The target is a bacterial universal stress protein: MLIPTKILVPTDFSKYSDTALAQALDIAKEYNAKVYVLHVIHETIRRTLDGYITDAEDIKKAEKDMVKTTKKNLQNQINKFPLSKEVEVFTEIANGIPAEEILNVQKEKGIDLVVISSLGRTGLAKYFIGSVARNVLKSAECPVLLTK

The starting design is a 73-residue minibinder: MLENKYFKVKVSEDGKSIRFEYDGKIYALPLNKNKQTGEFAVLYGEAMNKVKEDAEKEDALSKLVVEMQDSLN

Co-folded model of the target and the binder:
Amino acid sequence: MLIPTKILVPTDFSKYSDTALAQALDIAKEYNAKVYVLHVIHETIRRTLDGYITDAEDIKKAEKDMVKTTKKNLQNQINKFPLSKEVEVFTEIANGIPAEEILNVQKEKGIDLVVISSLGRTGLAKYFIGSVARNVLKSAECPVLLTK
Amino acid sequence: MLENKYFKVKVSEDGKSIRFEYDGKIYALPLNKNKQTGEFAVLYGEAMNKVKEDAEKEDALSKLVVEMQDSLN
């Protein structure tokens, strides 16, 4: 029997991750669980910024601005759902490879349910399950609810 | 009912799970219906652990379950 207490919702701000967040909020309301909404700033994007910016101070400012923008985007996404005002919702930001960082947060926060979309930002993949979701399914140490 | 080389899957009579047979036993993957959107999602957990050591069978089951999920939505 599933009785979640801490739910992790990875998001790429797509309509697919909207579906995952909606479902997580519905479950969290039913079971009085906490929701952690996570965005992973992809390692490749950070490496690209580092290659364009050579001054260490300018690199730190670009990173700070990216985090600030990500926090705003997370809050905007959460605010689209009225149910978010009835549930304890936390935001998390990580840097790295999405599947790895999702699994790290799952362990670090003691997440007992991951709600993740089977499709990502591209939405055009011919596979039923995107690579991030598949990698999480393979290695997660808790149940995974896969949404469309 | 959907099937492929390794598995047959079907929705339970009460509509609350997707069932499959593996190694002579019946397993169930619970379905969760979102009250806001009406969308069904499949809970992957202990039942999938039964096939996880065989990557080809795990992939085959996962794809079939996603296809069944799509047919419900």

The site combines a target strand, Val144 to Thr147, with the helices and loops around it. The binder pairs a strand of its own with that strand, backbone to backbone. On one side, binder residues 32 to 35 meet the target helix carrying Gln23 and Asp26. On the other, the binder's second helix faces target Ile129, Arg134 and Lys148. All structures and binding outcomes here are computed predictions rather than measurements.

Each variant makes one change to the working design, meaning the best design so far, and is compared with it.

The first variant is Tyr44Phe. This tyrosine sits in the binder's pairing strand, resting against target Leu137 and Leu146 while its backbone hydrogen bonds with that of target Val144. The change is expected to reduce affinity, and the model cannot place the variant reliably. Phenylalanine keeps the ring, so the hydroxyl appears to matter, though the contacts don't show why.

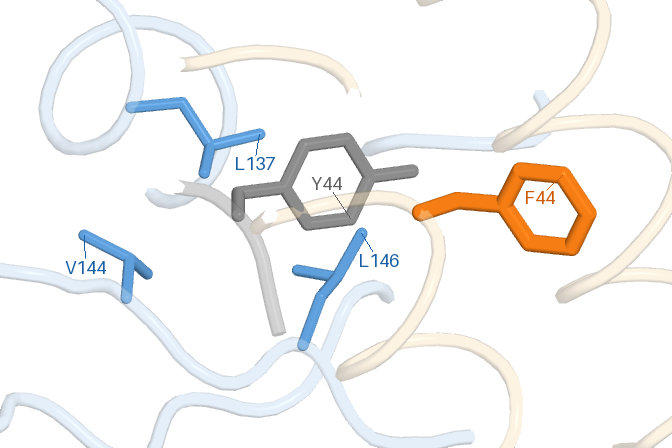
Tyr44Phe overlaid on the working design's pose, with the old side chain in gray, the new one in orange, and target Leu137, Val144 and Leu146 in blue. The close-ups each come from a single predicted structure, whose polar contacts are dashed; the description keeps to bonds found in a majority of the models.

Ala41Thr changes a residue in the same strand that lies against target Leu145 and Thr147. By the model, this variant is less likely to bind, and no dependable bound structure emerges. A branched side chain may be too bulky for the space between the chains.

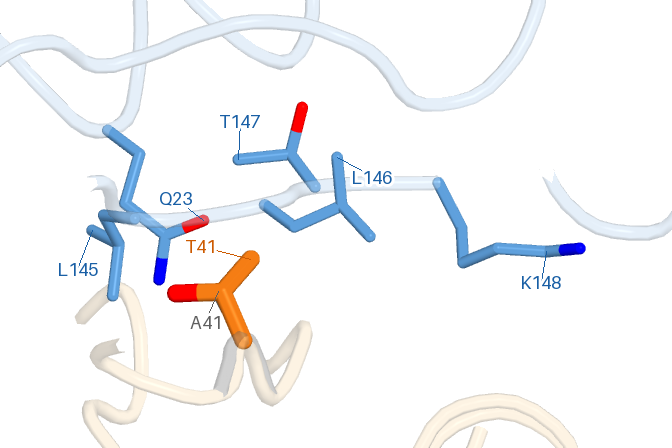
Ala41Thr overlaid near target Gln23, Leu145 and Thr147.

In the binder's second helix, Val66Arg replaces a valine that touches target Ile129. Affinity is expected to fall, and the binder's placement becomes uncertain. Arginine probably suits this spot poorly because it puts a long, charged side chain against a hydrophobic one.

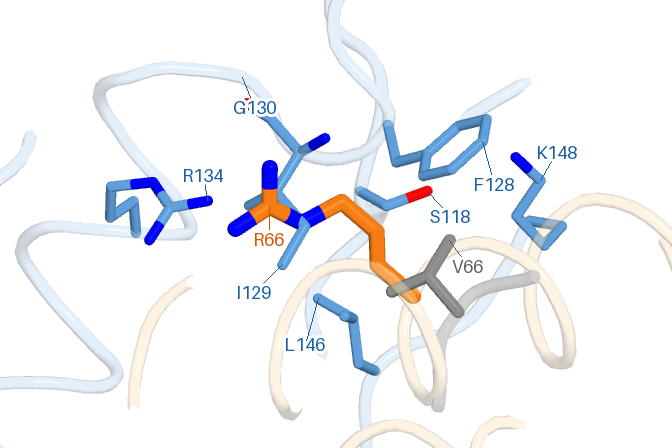
Val66Arg overlaid among target residues including Ile129, Arg134 and Lys148.

Lys33Asn lies in the binder's fourth strand, just before the pairing strand in sequence, where the lysine only grazes target Gln23 and Asp26. The model finds this variant less likely to bind and gives it no clear position. Such light contacts don't explain the loss.

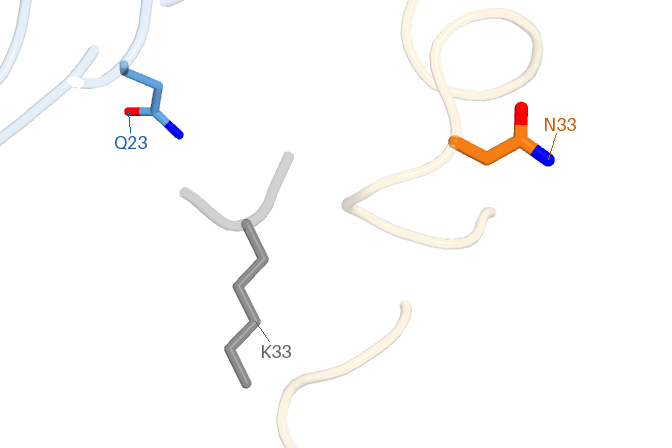
Lys33Asn overlaid beside target Gln23.

Lys35Gln alters a binder loop residue that leans on target Asp26 and hydrogen bonds to it through the backbone. It is expected to reduce affinity, and the complex is poorly defined. Glutamine could make the same backbone bond, so the likelier cost is losing a positive charge near target Asp26 and Glu30.

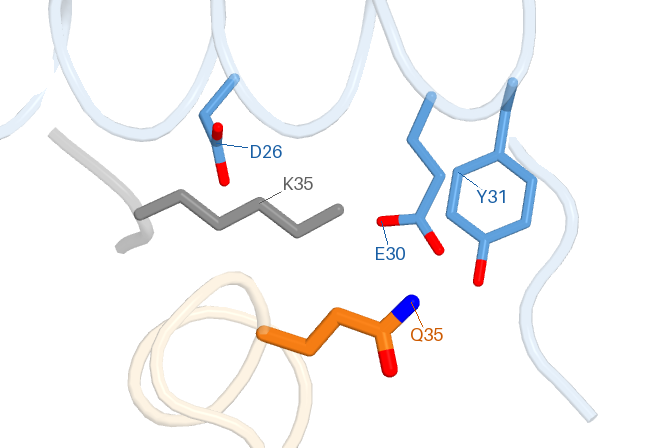
Lys35Gln overlaid near target Asp26, Glu30 and Tyr31.

Val66Pro returns to the helical valine that contacts target Ile129. Binding is less likely, by the model, with no trustworthy pose. Proline lacks the backbone NH that a helix uses for hydrogen bonding and may distort it. Together with the arginine result, this suggests the position needs a nonpolar residue that a helix can accommodate.

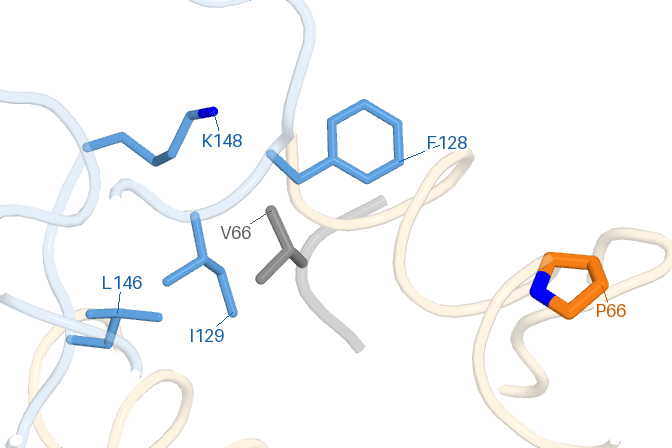
Val66Pro overlaid near target Phe128, Ile129, Leu146 and Lys148.

Gln36Glu changes a loop glutamine that brushes target Asp26 and Leu83. The change is expected to reduce affinity and leaves the docking unresolved. The two side chains have nearly the same shape, so repulsion from target Asp26 is a plausible cause. The starting sequence is still the working design.

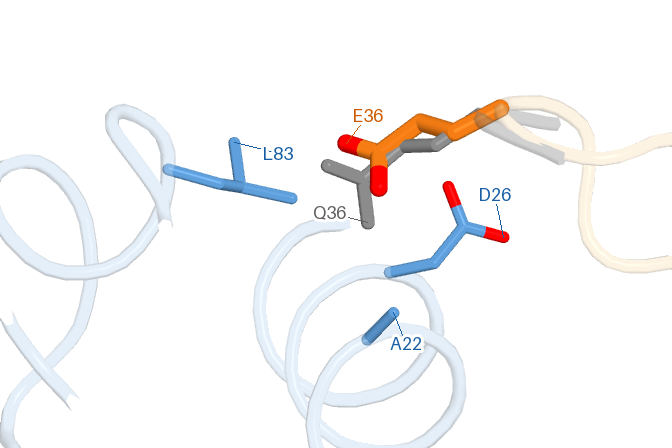
Gln36Glu overlaid near target Ala22, Asp26 and Leu83.

Ala55Asp sits in the second helix, where the alanine has no consistent contact with the target. This change is expected to enhance affinity greatly. The aspartate forms a salt bridge with target Lys138, probably supplying both the reach and the charge that alanine lacks. Elsewhere, binder Lys35 loses its backbone bond to target Asp26, and binder Asp70 stops packing against target Lys148. Asp55 becomes part of the working design.

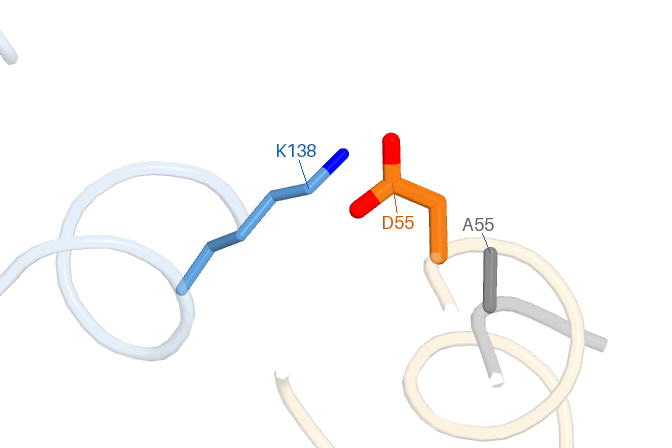
Ala55Asp with target Lys138.

Thr37Asn changes a loop residue that also has no regular partner on the target. The variant is far less likely to bind, by the model, and cannot be positioned with confidence. The contacts offer no explanation, though an altered loop shape is possible.

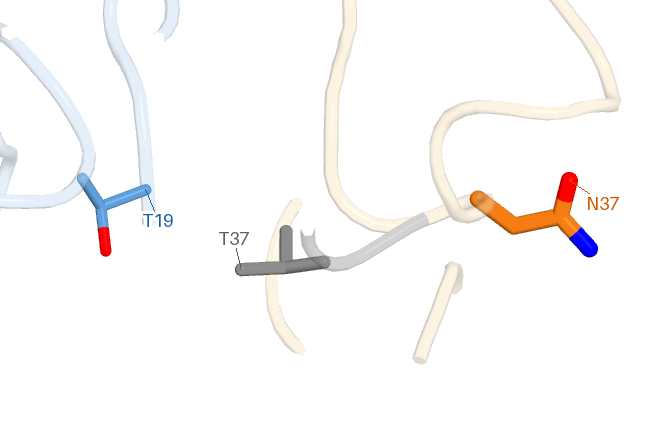
Thr37Asn overlaid near target Thr19.

Glu39Val falls in the pairing strand, where the glutamate now makes only glancing contact with target Lys148. It is expected to reduce affinity sharply, and the model finds no convincing complex. Valine generally suits strands, so the trouble may lie in putting a nonpolar group in a polar setting.

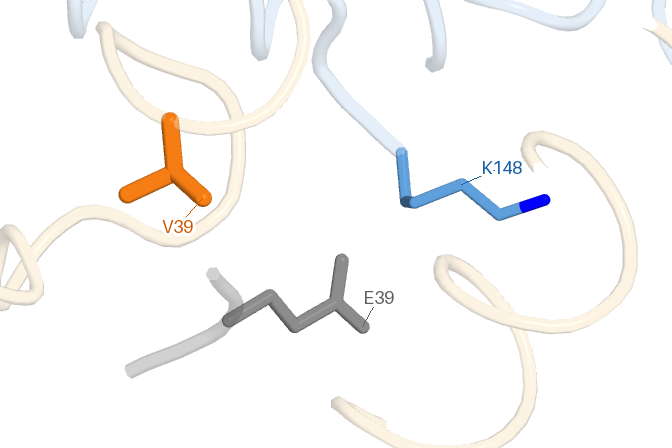
Glu39Val overlaid beside target Lys148.

Gln69Leu replaces a second-helix glutamine that hydrogen bonds to the backbone of target Leu146 and rests on target Lys148. By the model, the variant is far more likely to bind. Leucine gives up that bond and fits against target Thr147 and Lys148, which suggests that covering their nonpolar portions is worth more here.

The other side of the interface shifts too. Binder Asn34 moves from target Gln23 to Asp26 and bonds to the backbone of target Ala22. Binder Lys35 regains its backbone bond to target Asp26, while binder Asn32 loses its backbone bond to target Gln23. Leu69 is carried forward with Asp55.

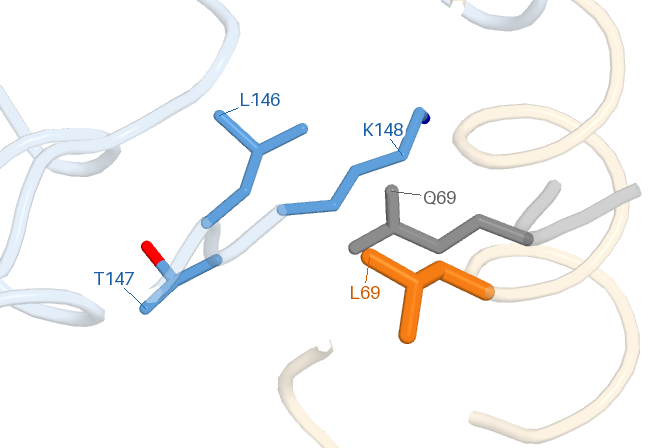
Gln69Leu with target Leu146, Thr147 and Lys148.

Glu58Phe, in the same helix, replaces a glutamate that forms a salt bridge with target Lys138. It is expected to enhance affinity. The ring lies against target Leu137 and Lys138. Binder Asp55 already pairs with that lysine, so hydrophobic contact probably adds more than another negative charge does.

Nearby, binder Lys52 moves its hydrogen bond from the backbone of target Leu137 to that of Lys138. Binder Tyr44 loses contact with target Leu146, as does binder Ser62 with target Ile129. Phe58 joins the working design.

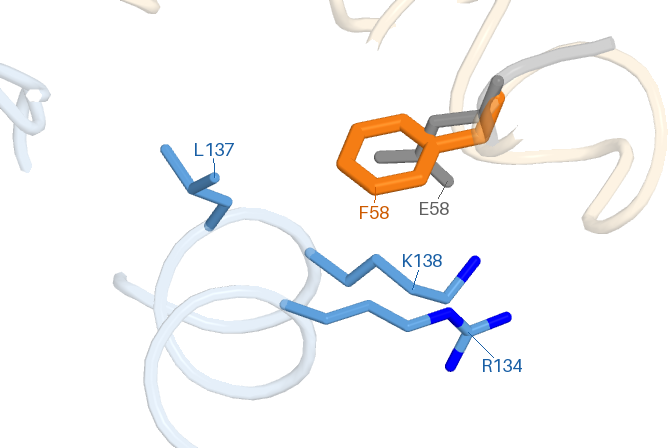
Glu58Phe with target Arg134, Leu137 and Lys138.

Gln36Ile revisits the loop glutamine, which now hydrogen bonds to target Asp26 and sits against target Leu83. The model makes binding much less likely and settles on no reliable arrangement. Neither isoleucine nor the earlier glutamate offers a side-chain hydrogen bond donor to the aspartate, which may account for both results.

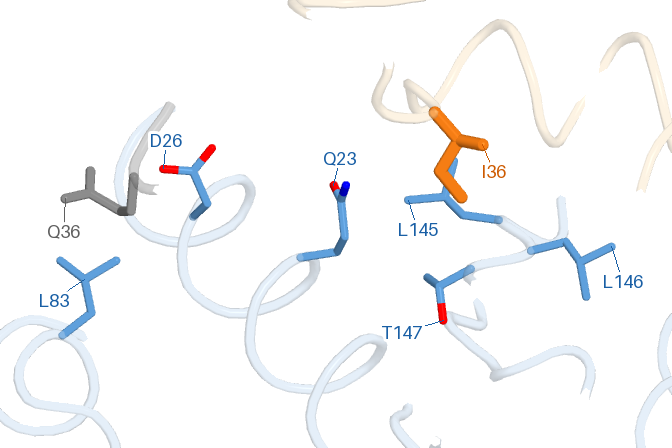
Gln36Ile overlaid among target residues including Gln23, Asp26 and Leu83.

Lys52Arg is in the binder's first helix, where the lysine touches target Lys138 and bonds to its backbone. Predicted affinity is essentially unchanged. Arginine still lies against that residue and bonds to it through the binder's backbone, so either long, basic side chain seems to serve. The working design keeps lysine.

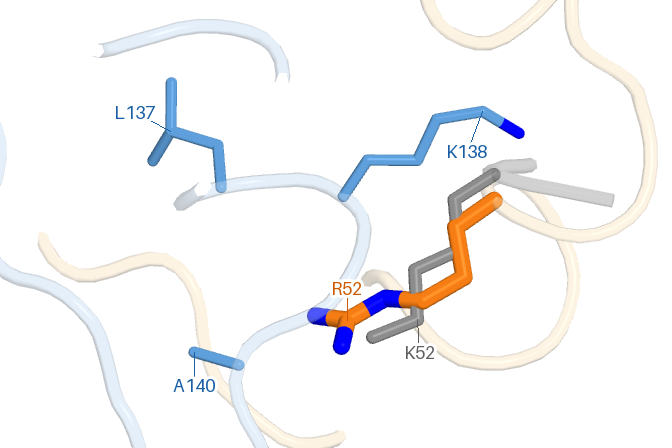
Lys52Arg with target Leu137, Lys138 and Ala140.

Glu39Leu changes the pairing-strand glutamate, whose backbone at this stage hydrogen bonds to target Gln23. A large reduction in affinity is expected. Leucine finds no lasting contact, and the neighboring region loosens: binder Asn32 leaves target Ile27, and binder Asn34 and Lys35 lose their bonds to target Ala22 and Asp26, respectively. A new salt bridge from binder Asp55 to target Arg134 and contact between binder Lys63 and target Tyr127 evidently don't compensate. As with valine, a hydrophobic side chain seems ill suited here.

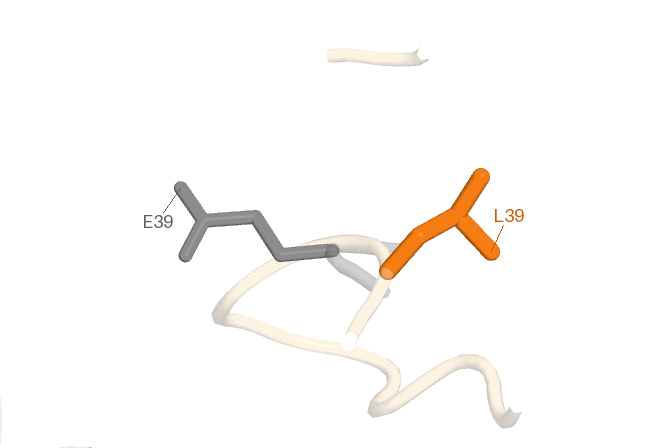
Glu39Leu, with the earlier binder overlaid on the variant's pose and no target residue close enough to draw.

Ala41Ser changes the strand alanine, now tucked against target Gln23, Leu145 and Thr147. The variant is about as likely to bind, by the model. Serine keeps the same neighbors, and binder Asn34 gains packing and a hydrogen bond with target Gln23. Small size seems to be what matters, although the threonine comparison comes from an earlier working design. Alanine stays.

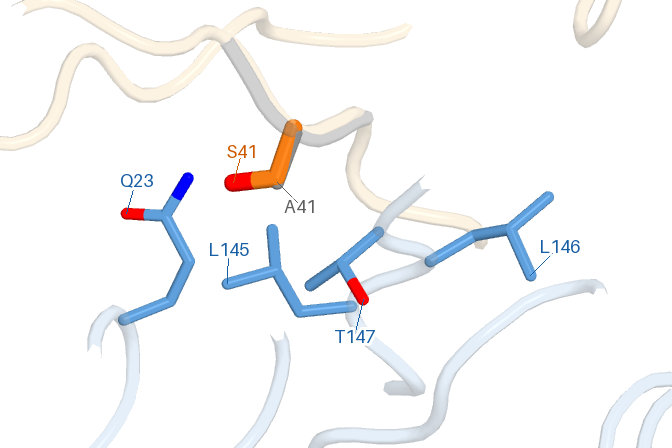
Ala41Ser with target Gln23, Leu145, Leu146 and Thr147.

Glu39Arg reverses the charge of the strand residue whose backbone bonds to target Gln23. Expected affinity holds roughly level. Arginine bonds instead to the backbone of target Lys148, while binder Asn32 gains a backbone bond to target Gln23 and contact with target Leu145. Set beside valine and leucine, this suggests a preference for a long polar side chain of either charge. Glutamate is retained.

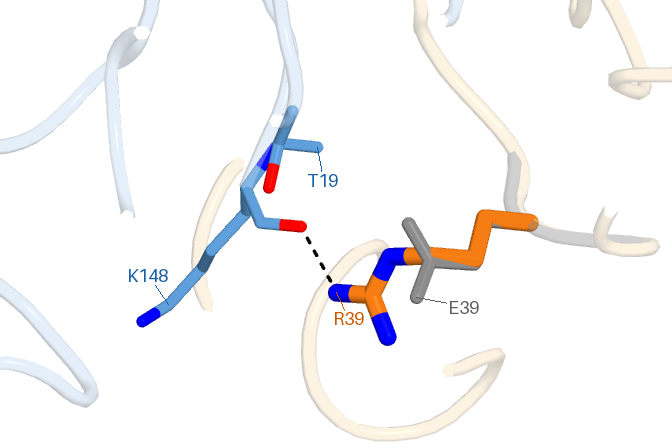
Glu39Arg with target Thr19 and Lys148.

Glu67Gly removes a second-helix side chain that rests on target Tyr127. The model sees little difference in the likelihood of binding. Glycine hardly reaches target Lys126 and Tyr127, and binder Asp70 loses its salt bridge to target Lys148. New contacts may offset this: binder Val66 meets target Ser118, binder Leu69 meets target Leu146, and binder Ser71 hydrogen bonds to target Lys126. The change is not carried forward.

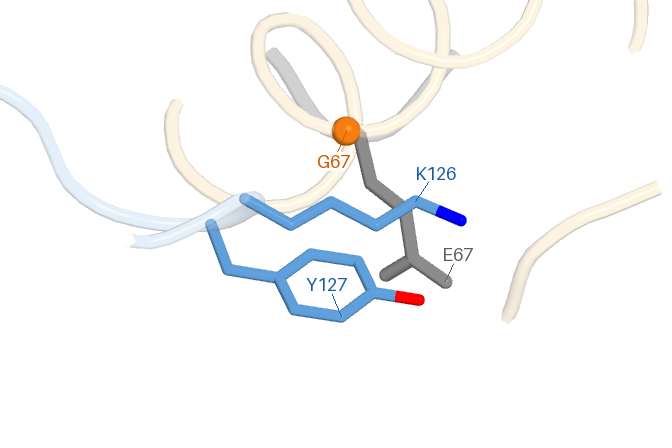
Glu67Gly with target Lys126 and Tyr127.

The best design overall combines Ala55Asp, Glu58Phe and Gln69Leu, and by the model it is far more likely to bind than the start, with a confidently predicted interface: MLENKYFKVKVSEDGKSIRFEYDGKIYALPLNKNKQTGEFAVLYGEAMNKVKEDDEKFDALSKLVVEMLDSLN

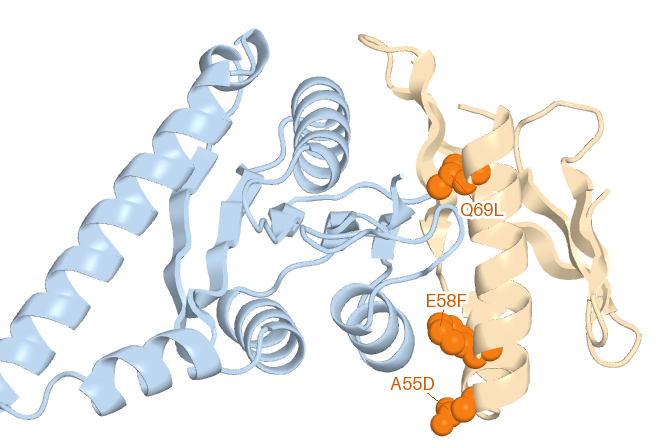
The final complex, with the target in pale blue, the binder in pale orange, and the side chains from Ala55Asp, Glu58Phe and Gln69Leu as orange spheres.

For this target, the predictions favor a central binder strand in which Val42 and Tyr44 pair with the backbone of target Leu146 and Val144, while binder Leu43 covers target Leu2, Pro143 and Leu145. That strand does best with tyrosine at 44, a small residue such as alanine or serine at 41, and a long polar one such as glutamate or arginine at 39.

Along the binder's second helix, they favor a mix of acidic and hydrophobic side chains. Aspartates at 55, 59 and 70 meet target Lys138, Arg134 and the Lys126/Lys148 pair, respectively. Binder Phe58 covers target Leu137, binder Val66 sits on target Ile129, and binder Leu69 lies against target Thr147 and Lys148. There is some latitude at binder position 67, and either lysine or arginine serves at 52 in the first helix.

Facing the target's Asp26 helix, the predictions favor keeping the binder's polar stretch from Asn32 to Thr37, including a positive charge at 35 and a hydrogen bond donor at 36. The binder substitutions they disfavor are asparagine at 33 or 37, glutamine at 35, glutamate or isoleucine at 36, valine or leucine at 39, threonine at 41, phenylalanine at 44, and arginine or proline at 66.